# Reading the interface between a minibinder and a DUF5615 domain

A loop cysteine, right next to an aspartate and a glutamate, marked this site on a bacterial DUF5615 domain-containing protein. The starting design was a helical minibinder of 66 residues.

Target sequence: MKIIIDECLPKRITQFFPDDEVWTVPQIGLSGSTDKILLEELDIRNVEVFITIDGNIEYQQQFKNRVFGTIVIRAVSNHFSDLSHSKNALVEAVKNVSSGNVIRVSL

Starting binder: SFSPLEQRIIERLRERGLYRPVLEAARRGDIPAVARTMRRAGISVDDLPDFLDFVRKLRDEARRNQ

Predicted starting complex, target first:
């Protein structure tokens, strides 16, 4: 599965998906892009899943019309170790999300 | 309070005129926008031991100045 991890998440999260084609936003050369440009580029590259953190409502409204499914991590205050406690929930959400839809994973 | 590392990051953000935008993104709870703005100053979330804790501190700082 082709998975892109947003730059607001620790790079080590890519380790949760050892059997997938997974990259971070910086790894694909899109660091610091506007939200609009980033999401348009993910469509062009036929990304299947995008993983990000809870952002503003206008950012999240842009996920509805995309070729990819989106996972939104709801995090309060975390180290990577805290994110790893939710690994199974995150992996399961990636398997279940469909294009244009959003699954929220709470930590 | 901000750690010495966090203070250096804030100084770098100030030098580039990006500290106020970072505070405003943190005030809104817009975590992706904080990360993108930091990246424009050459700072990765992985440069911090706990990026989300840093965002929480920034949000608290932004709200004290209301």
């Amino acid at each position: 599965m082709k998975i892109i991890i947003d730059e607001c998440l620790p790079k080590r999260i890519t380790q949760f998906f050892p059997d997938d084609e997974v990259w971070t936003v910086p790894q694909i050369g899109l660091s610091g892009s506007t939200d609009k440009i980033l999401l348009e580029e993910l469509d062009i590259r036929n990304v299947e899943v995008f993983i990000t953190i809870d952002g503003n409502i206008e950012y999240q409204q842009q996920f509805k019309n995309r070729v990819f499914g989106t996972i939104v991590i709801r995090a309060v205050s975390n180290h990577f170790s805290d994110l790893s406690h939710s690994k199974n929930a995150l992996v399961e959400a990636v398997k279940n999300v469909s294009s244009g839809n959003v699954i929220r994973v709470s930590l | 309070s901000f750690s010495p590392l966090e203070q250096r990051i804030i100084e770098r953000l100030r030098e580039r005129g990006l500290y106020r935008p970072v505070l405003e993104a943190a005030r809104r709870g817009d975590i992706p926008a904080v990360a993108r703005t930091m990246r424009r100053a050459g700072i990765s979330v992985d440069d911090l031991p706990d990026f989300l804790d840093f965002v929480r501190k920034l949000r608290d700082e932004a709200r004290r100045n209301q």

All structures and effects of swaps described here were computed, and none was measured.

Binder helix 3 lay across target D6, E7 and C8. The following loop reached target K11, and helix 4 met target S77 and N78.

## Helices 3 and 4

With R56→G, the binder was predicted to grip the target worse. In helix 4, R56 had only grazed target S77, and glycine made no lasting contact. Binder D30 also let go of target N56, and binder P32 of target G55. Glycine may have loosened the helix enough to disturb the fit farther away.

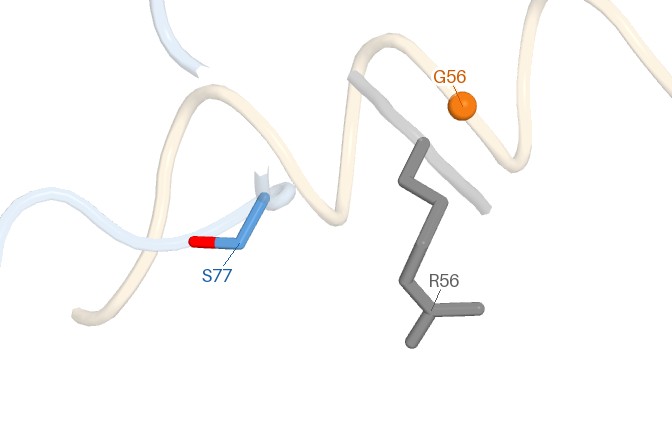
R56→G beside target S77, with the old side chain in gray, the new one in orange and target residues in blue. Each close-up shows one of several predicted models, with close polar atoms joined by dashes; a bond that most other predictions lack is treated as absent in the text.

The A35→I variant was modelled as far looser than the start. In helix 3, alanine had rested against target E7 and C8, and with isoleucine the binder could not be placed reliably. The likely reason was that a branched side chain needed more room than a methyl group.

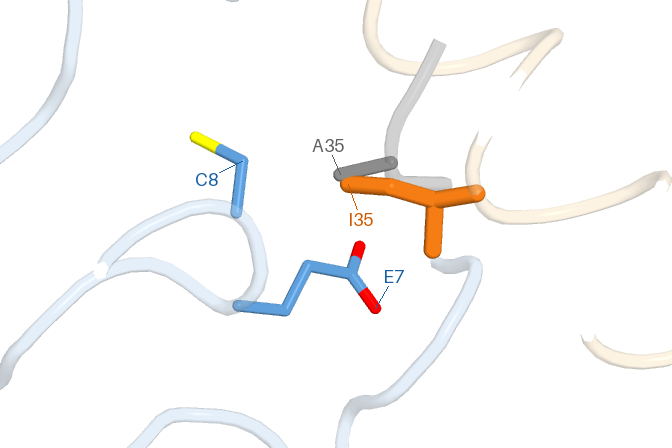
A35→I with target E7 and C8.

When introduced into the binder, L52→A impaired predicted binding. This helix 4 leucine had lain against target S77 and N78, and trimming it left the docking uncertain. Even a polar loop offers carbon atoms to pack against, and alanine probably could not reach them.

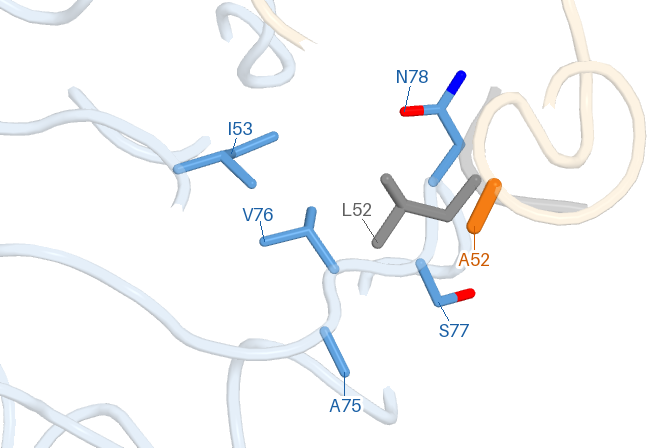
L52→A with target I53 and A75 through N78.

With A35→R applied, expected binding went down sharply. No dependable complex emerged to replace alanine's fit against target E7 and C8. A positive charge can look attractive beside acidic residues, but as with isoleucine, size seemed to be the obstacle.

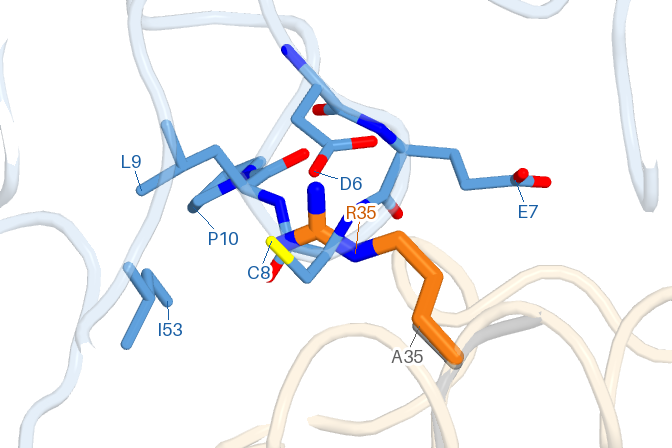
A35→R overlaid on the earlier design's pose, with target D6 through P10 and I53.

When the binder carried P32→L/R36→Y/R40→K, its predicted affinity fell steeply. Along helix 3, P32 had touched target C8, G55 and Y59, R36 had formed salt bridges with target D6, E7 and D35, and R40 had hydrogen-bonded to the backbone of target G32. The variant had no convincing binding mode. Removing the charge that faced the acidic cluster was a plausible cause, though the swaps could not be separated.

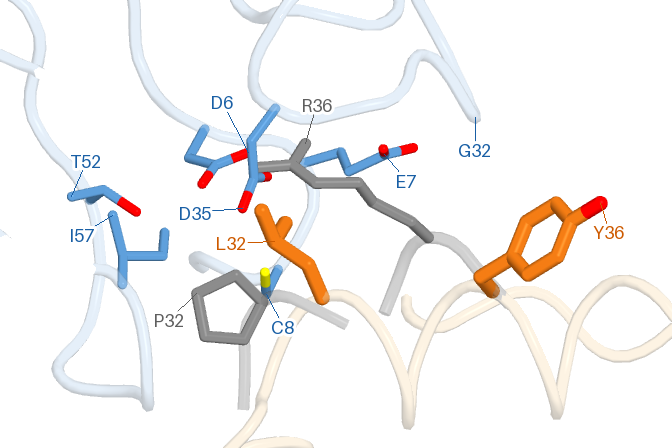
P32→L and R36→Y among target residues including D6, E7, C8 and D35.

## Helix 3 and its flanking loops

When D30→P was introduced into the starting design, computed binding improved, making this the best design so far. In the loop before helix 3, aspartate's hydrogen bond to target N56 gave way to proline resting on target Y59. Binder P32 left target G55, while binder D50 gained a hydrogen bond to target S77 and the binder's F51 backbone gained one to target N78. Proline sits well against aromatic rings and stiffens loops, and either effect could have helped.

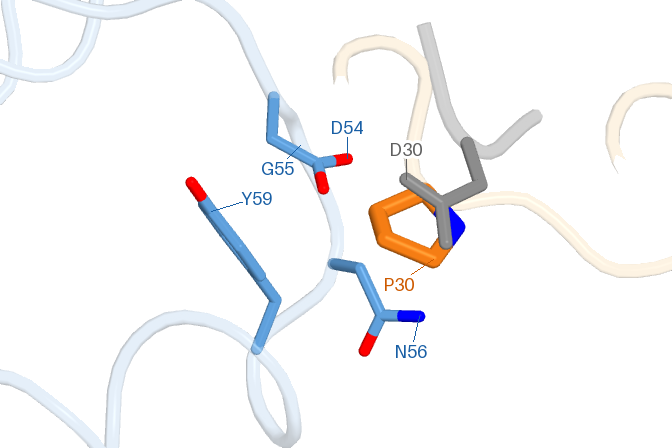
D30→P with target D54, G55, N56 and Y59.

With R40→A added to that design, the modelled grip got worse. By then the helix 3 arginine only brushed target G32, and alanine had no persistent contact. So faint a contact explained little, although losing positive charge near an acidic surface may have mattered.

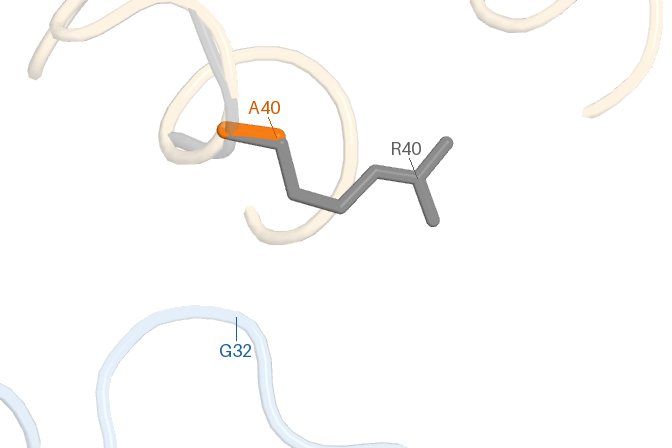
R40→A beside target G32.

The V45→G/D46→P/L52→S variant was predicted to be much looser than the best design so far. In the loop after helix 3, V45 had covered target E7 and C8, while D46 had touched target P10 and hydrogen-bonded to the backbone of target K11. Binder L52 had spread over target I53 and A75 through N78. No trustworthy placement remained, perhaps because the swaps both removed nonpolar surface and changed the loop's backbone preferences.

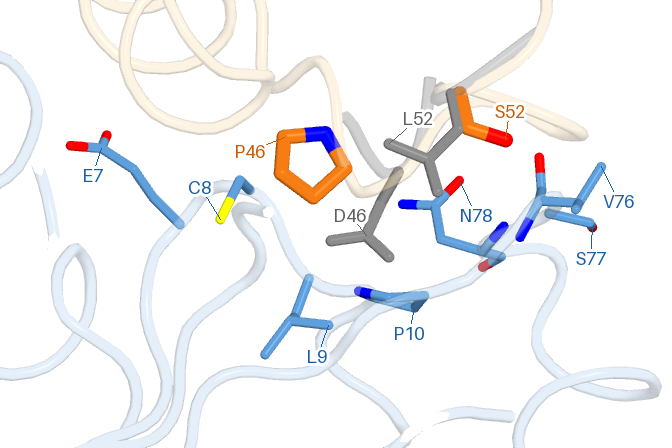
L52→S and D46→P overlaid on the earlier design's pose, with target E7 through P10 and V76 through N78.

Introducing I31→V/R39→Q/F51→K severely impaired computed binding. Binder I31 had leaned on target I53, binder R39 on target P26 and S31, and binder F51 on target C8. The new complex was too uncertain to read. Putting a charged lysine where an aromatic ring had covered the cysteine looked costly, but that swap was never tested alone.

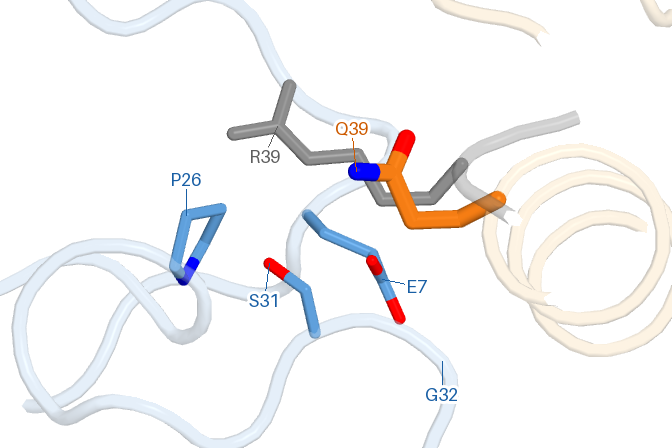
R39→Q with target E7, P26, S31 and G32.

With E15→R/R39→G/S44→E applied, predicted binding went up, and all three swaps were carried forward. Position 15, in helix 1, had no stable target contact before or after. Glycine 39 gave up arginine's packing against target P26 and S31 and merely skimmed target E7, S31 and G32, while the new loop glutamate just reached target P26.

Elsewhere, binder R40 settled against target G32 and binder F51 against target N78, as binder D50 left target S77 and binder L52 left target A75. Less bulk at position 39 may have let helix 3 sit better, but no single swap could be credited.

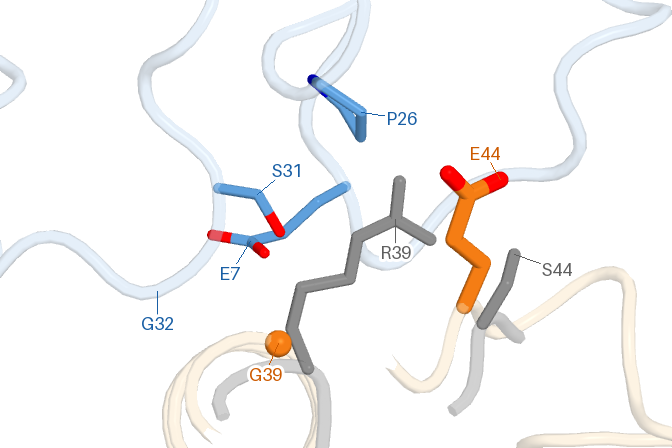
R39→G and S44→E with target E7, P26, S31 and G32.

When this new binder carried P30→D, its expected affinity rose, and it became the best design so far. Restoring the original aspartate traded proline's contact with target Y59 for the hydrogen bond to target N56. Binder R40 also regained its hydrogen bond to the backbone of target G32. Since the opposite swap had helped earlier, the preference at position 30 apparently depended on the rest of the binder.

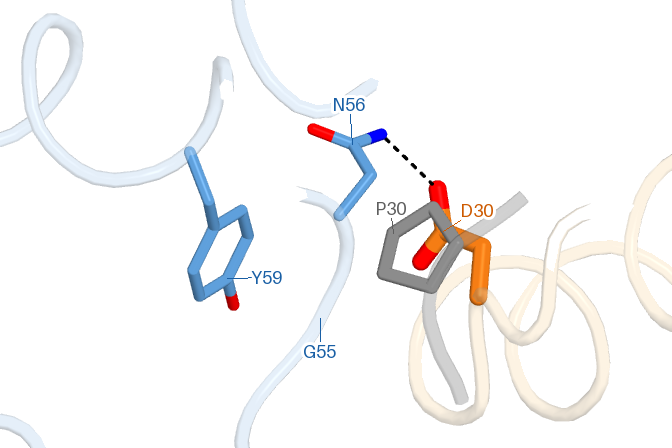
P30→D with target G55, N56 and Y59.

## Around the target's cysteine and acidic cluster

When P32→M/R40→P/D50→A was introduced into the best design so far, modelled binding was greatly weakened. Binder P32 had fitted against target C8 and G55, binder R40 had held target G32, and binder D50 had touched target H79. The variant found no reliable position. Proline within a helix breaks backbone hydrogen bonding, making R40→P one suspect, though methionine crowding or the loss of D50 could also have contributed.

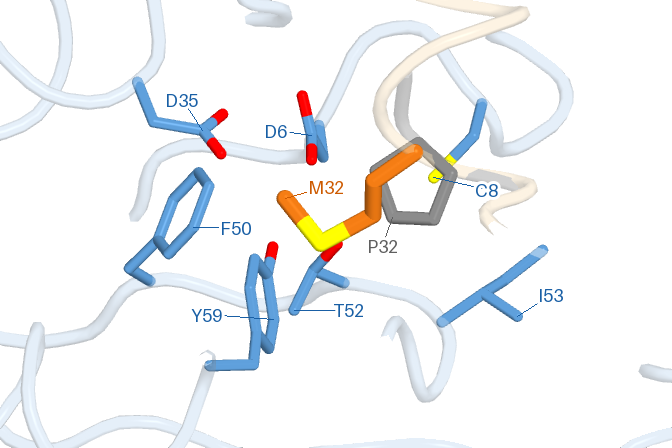
P32→M overlaid on the earlier design's pose, with target residues including C8, I53 and Y59.

With A35→I in this newer background, the binder was again predicted to grip far worse. Alanine had still been tucked against target E7 and C8, and isoleucine again left the docking unresolved. The intervening swaps had apparently made no extra room there.

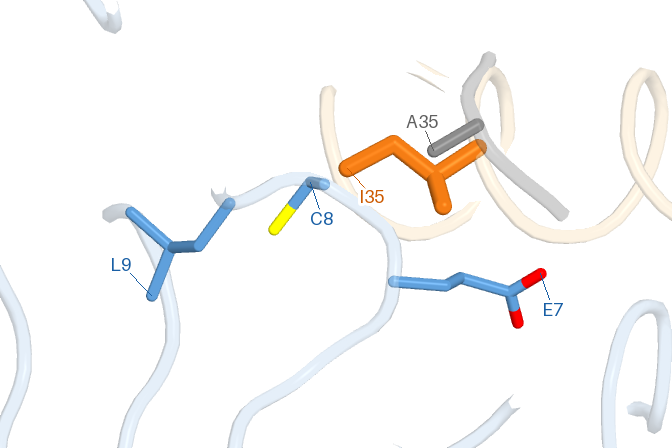
A35→I overlaid on the earlier design's pose, with target E7, C8 and L9.

The R36→F/E44→I/F51→Q variant was computed to be far looser. Binder R36 had paired with target D6, E7 and D35, binder E44 had lain on target P26, and binder F51 had covered target C8 and N78. No credible complex showed what replaced those contacts. The swaps plausibly mismatched two surfaces, offering a nonpolar ring to the acids and a polar amide to the cysteine.

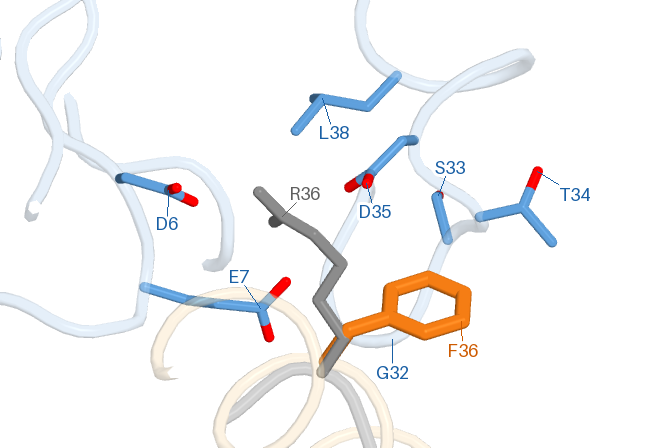
R36→F overlaid on the earlier design's pose, with target residues including D6, E7, G32 and D35.

Introduced alone, R36→N strongly impaired predicted binding. Asparagine hydrogen-bonded to target E7 and the backbone of target S33 and still touched target G32, but the salt bridges were gone. The binder shifted: its D46 gained packing against target K11, its R40 lost the hydrogen bond to target G32, and its L52 came off target V76 and S77. Neutral hydrogen bonds seemed a poor substitute for arginine's charge and reach.

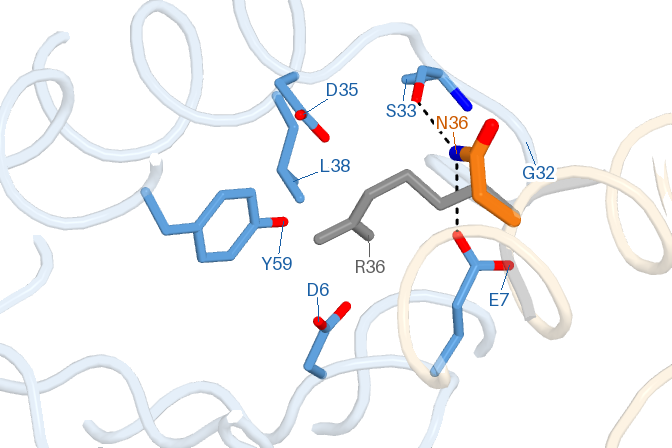
R36→N with target residues including D6, E7, G32, S33 and D35.

## The loop before helix 4 and nearby helices

With D50→L applied, expected binding dropped a long way. The loop aspartate had rested against target H79, whereas leucine kept no regular contact. That loss alone hardly explained so large a change. Aspartate just before a helix often caps it, so a structural role was possible.

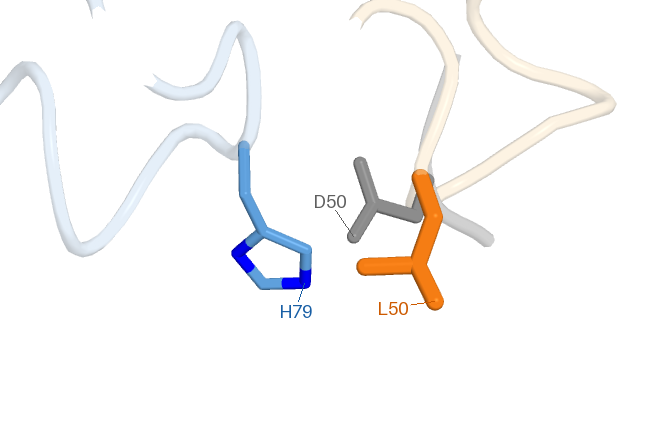
D50→L beside target H79.

When the binder carried A35→V/G39→D/D46→F, its modelled affinity fell heavily, and its placement became unreliable. Valine added branching where alanine had met target E7 and C8. Aspartate brought negative charge where glycine had skimmed target E7, S31 and G32. Phenylalanine's side chain could not reproduce aspartate's hydrogen bond to the backbone of target K11. Any of these could have hurt.

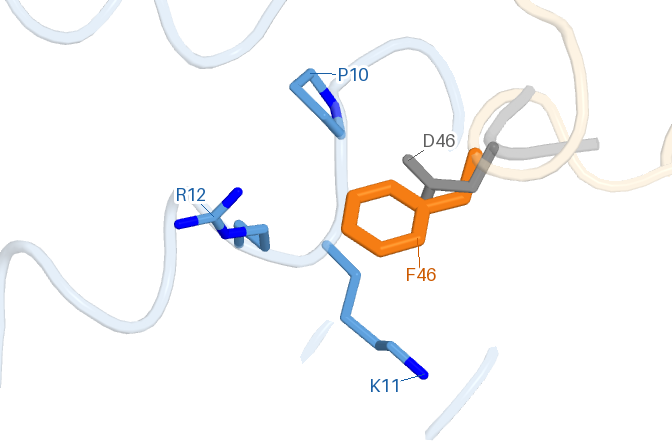
D46→F overlaid on the earlier design's pose, with target P10, K11 and R12.

When R28→L/R36→Q/V45→L was introduced, predicted binding was much weakened, with no well-defined complex. Binder R28, in helix 2, had made no consistent target contact, while binder V45 had sat against target E7 and C8. Glutamine removed the charge that binder R36 had offered the acidic cluster. That echoed the asparagine result, although the leucines may have added to the cost.

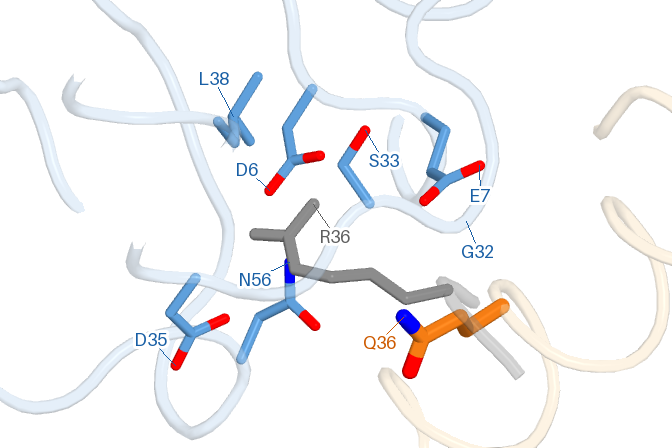
R36→Q with target residues including D6, E7, G32 and D35.

## The interface as a whole

The best design overall came from the P30→D variant and was predicted to bind far better than the start. With position 30 back to aspartate, it differed from the start only by E15→R/R39→G/S44→E.

Final binder: SFSPLEQRIIERLRRRGLYRPVLEAARRGDIPAVARTMGRAGIEVDDLPDFLDFVRKLRDEARRNQ

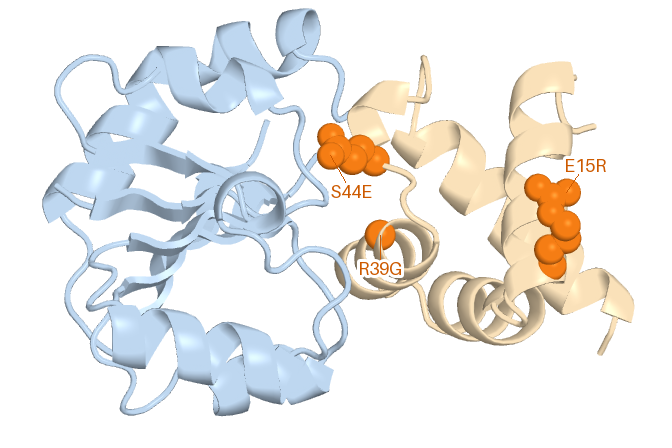
The whole final complex, with the target in pale blue, the binder in pale orange and side chains that differ from the start as orange spheres.

The predictions most clearly favored a long, positive side chain at binder position 36, where arginine met target D6, E7 and D35, and a small one at 35, where alanine fitted against target E7 and C8. Single swaps also supported keeping binder L52 against target V76 through N78, binder D50 beside target H79, binder R40 at target G32, and arginine over glycine at 56.

Binder P32, V45 and F51 supplied nonpolar cover around target C8, binder I31 met target I53, and binder D46 held the backbone of target K11, though these were changed only in combinations. Binder G39 and E44 were favored as a package with R15, and the choice between aspartate and proline at 30 depended on context.

The changes to avoid, by these predictions, were added bulk at binder position 35, a neutral residue at 36, a trimmed side chain at 40 or 52, and leucine in place of the aspartate at 50.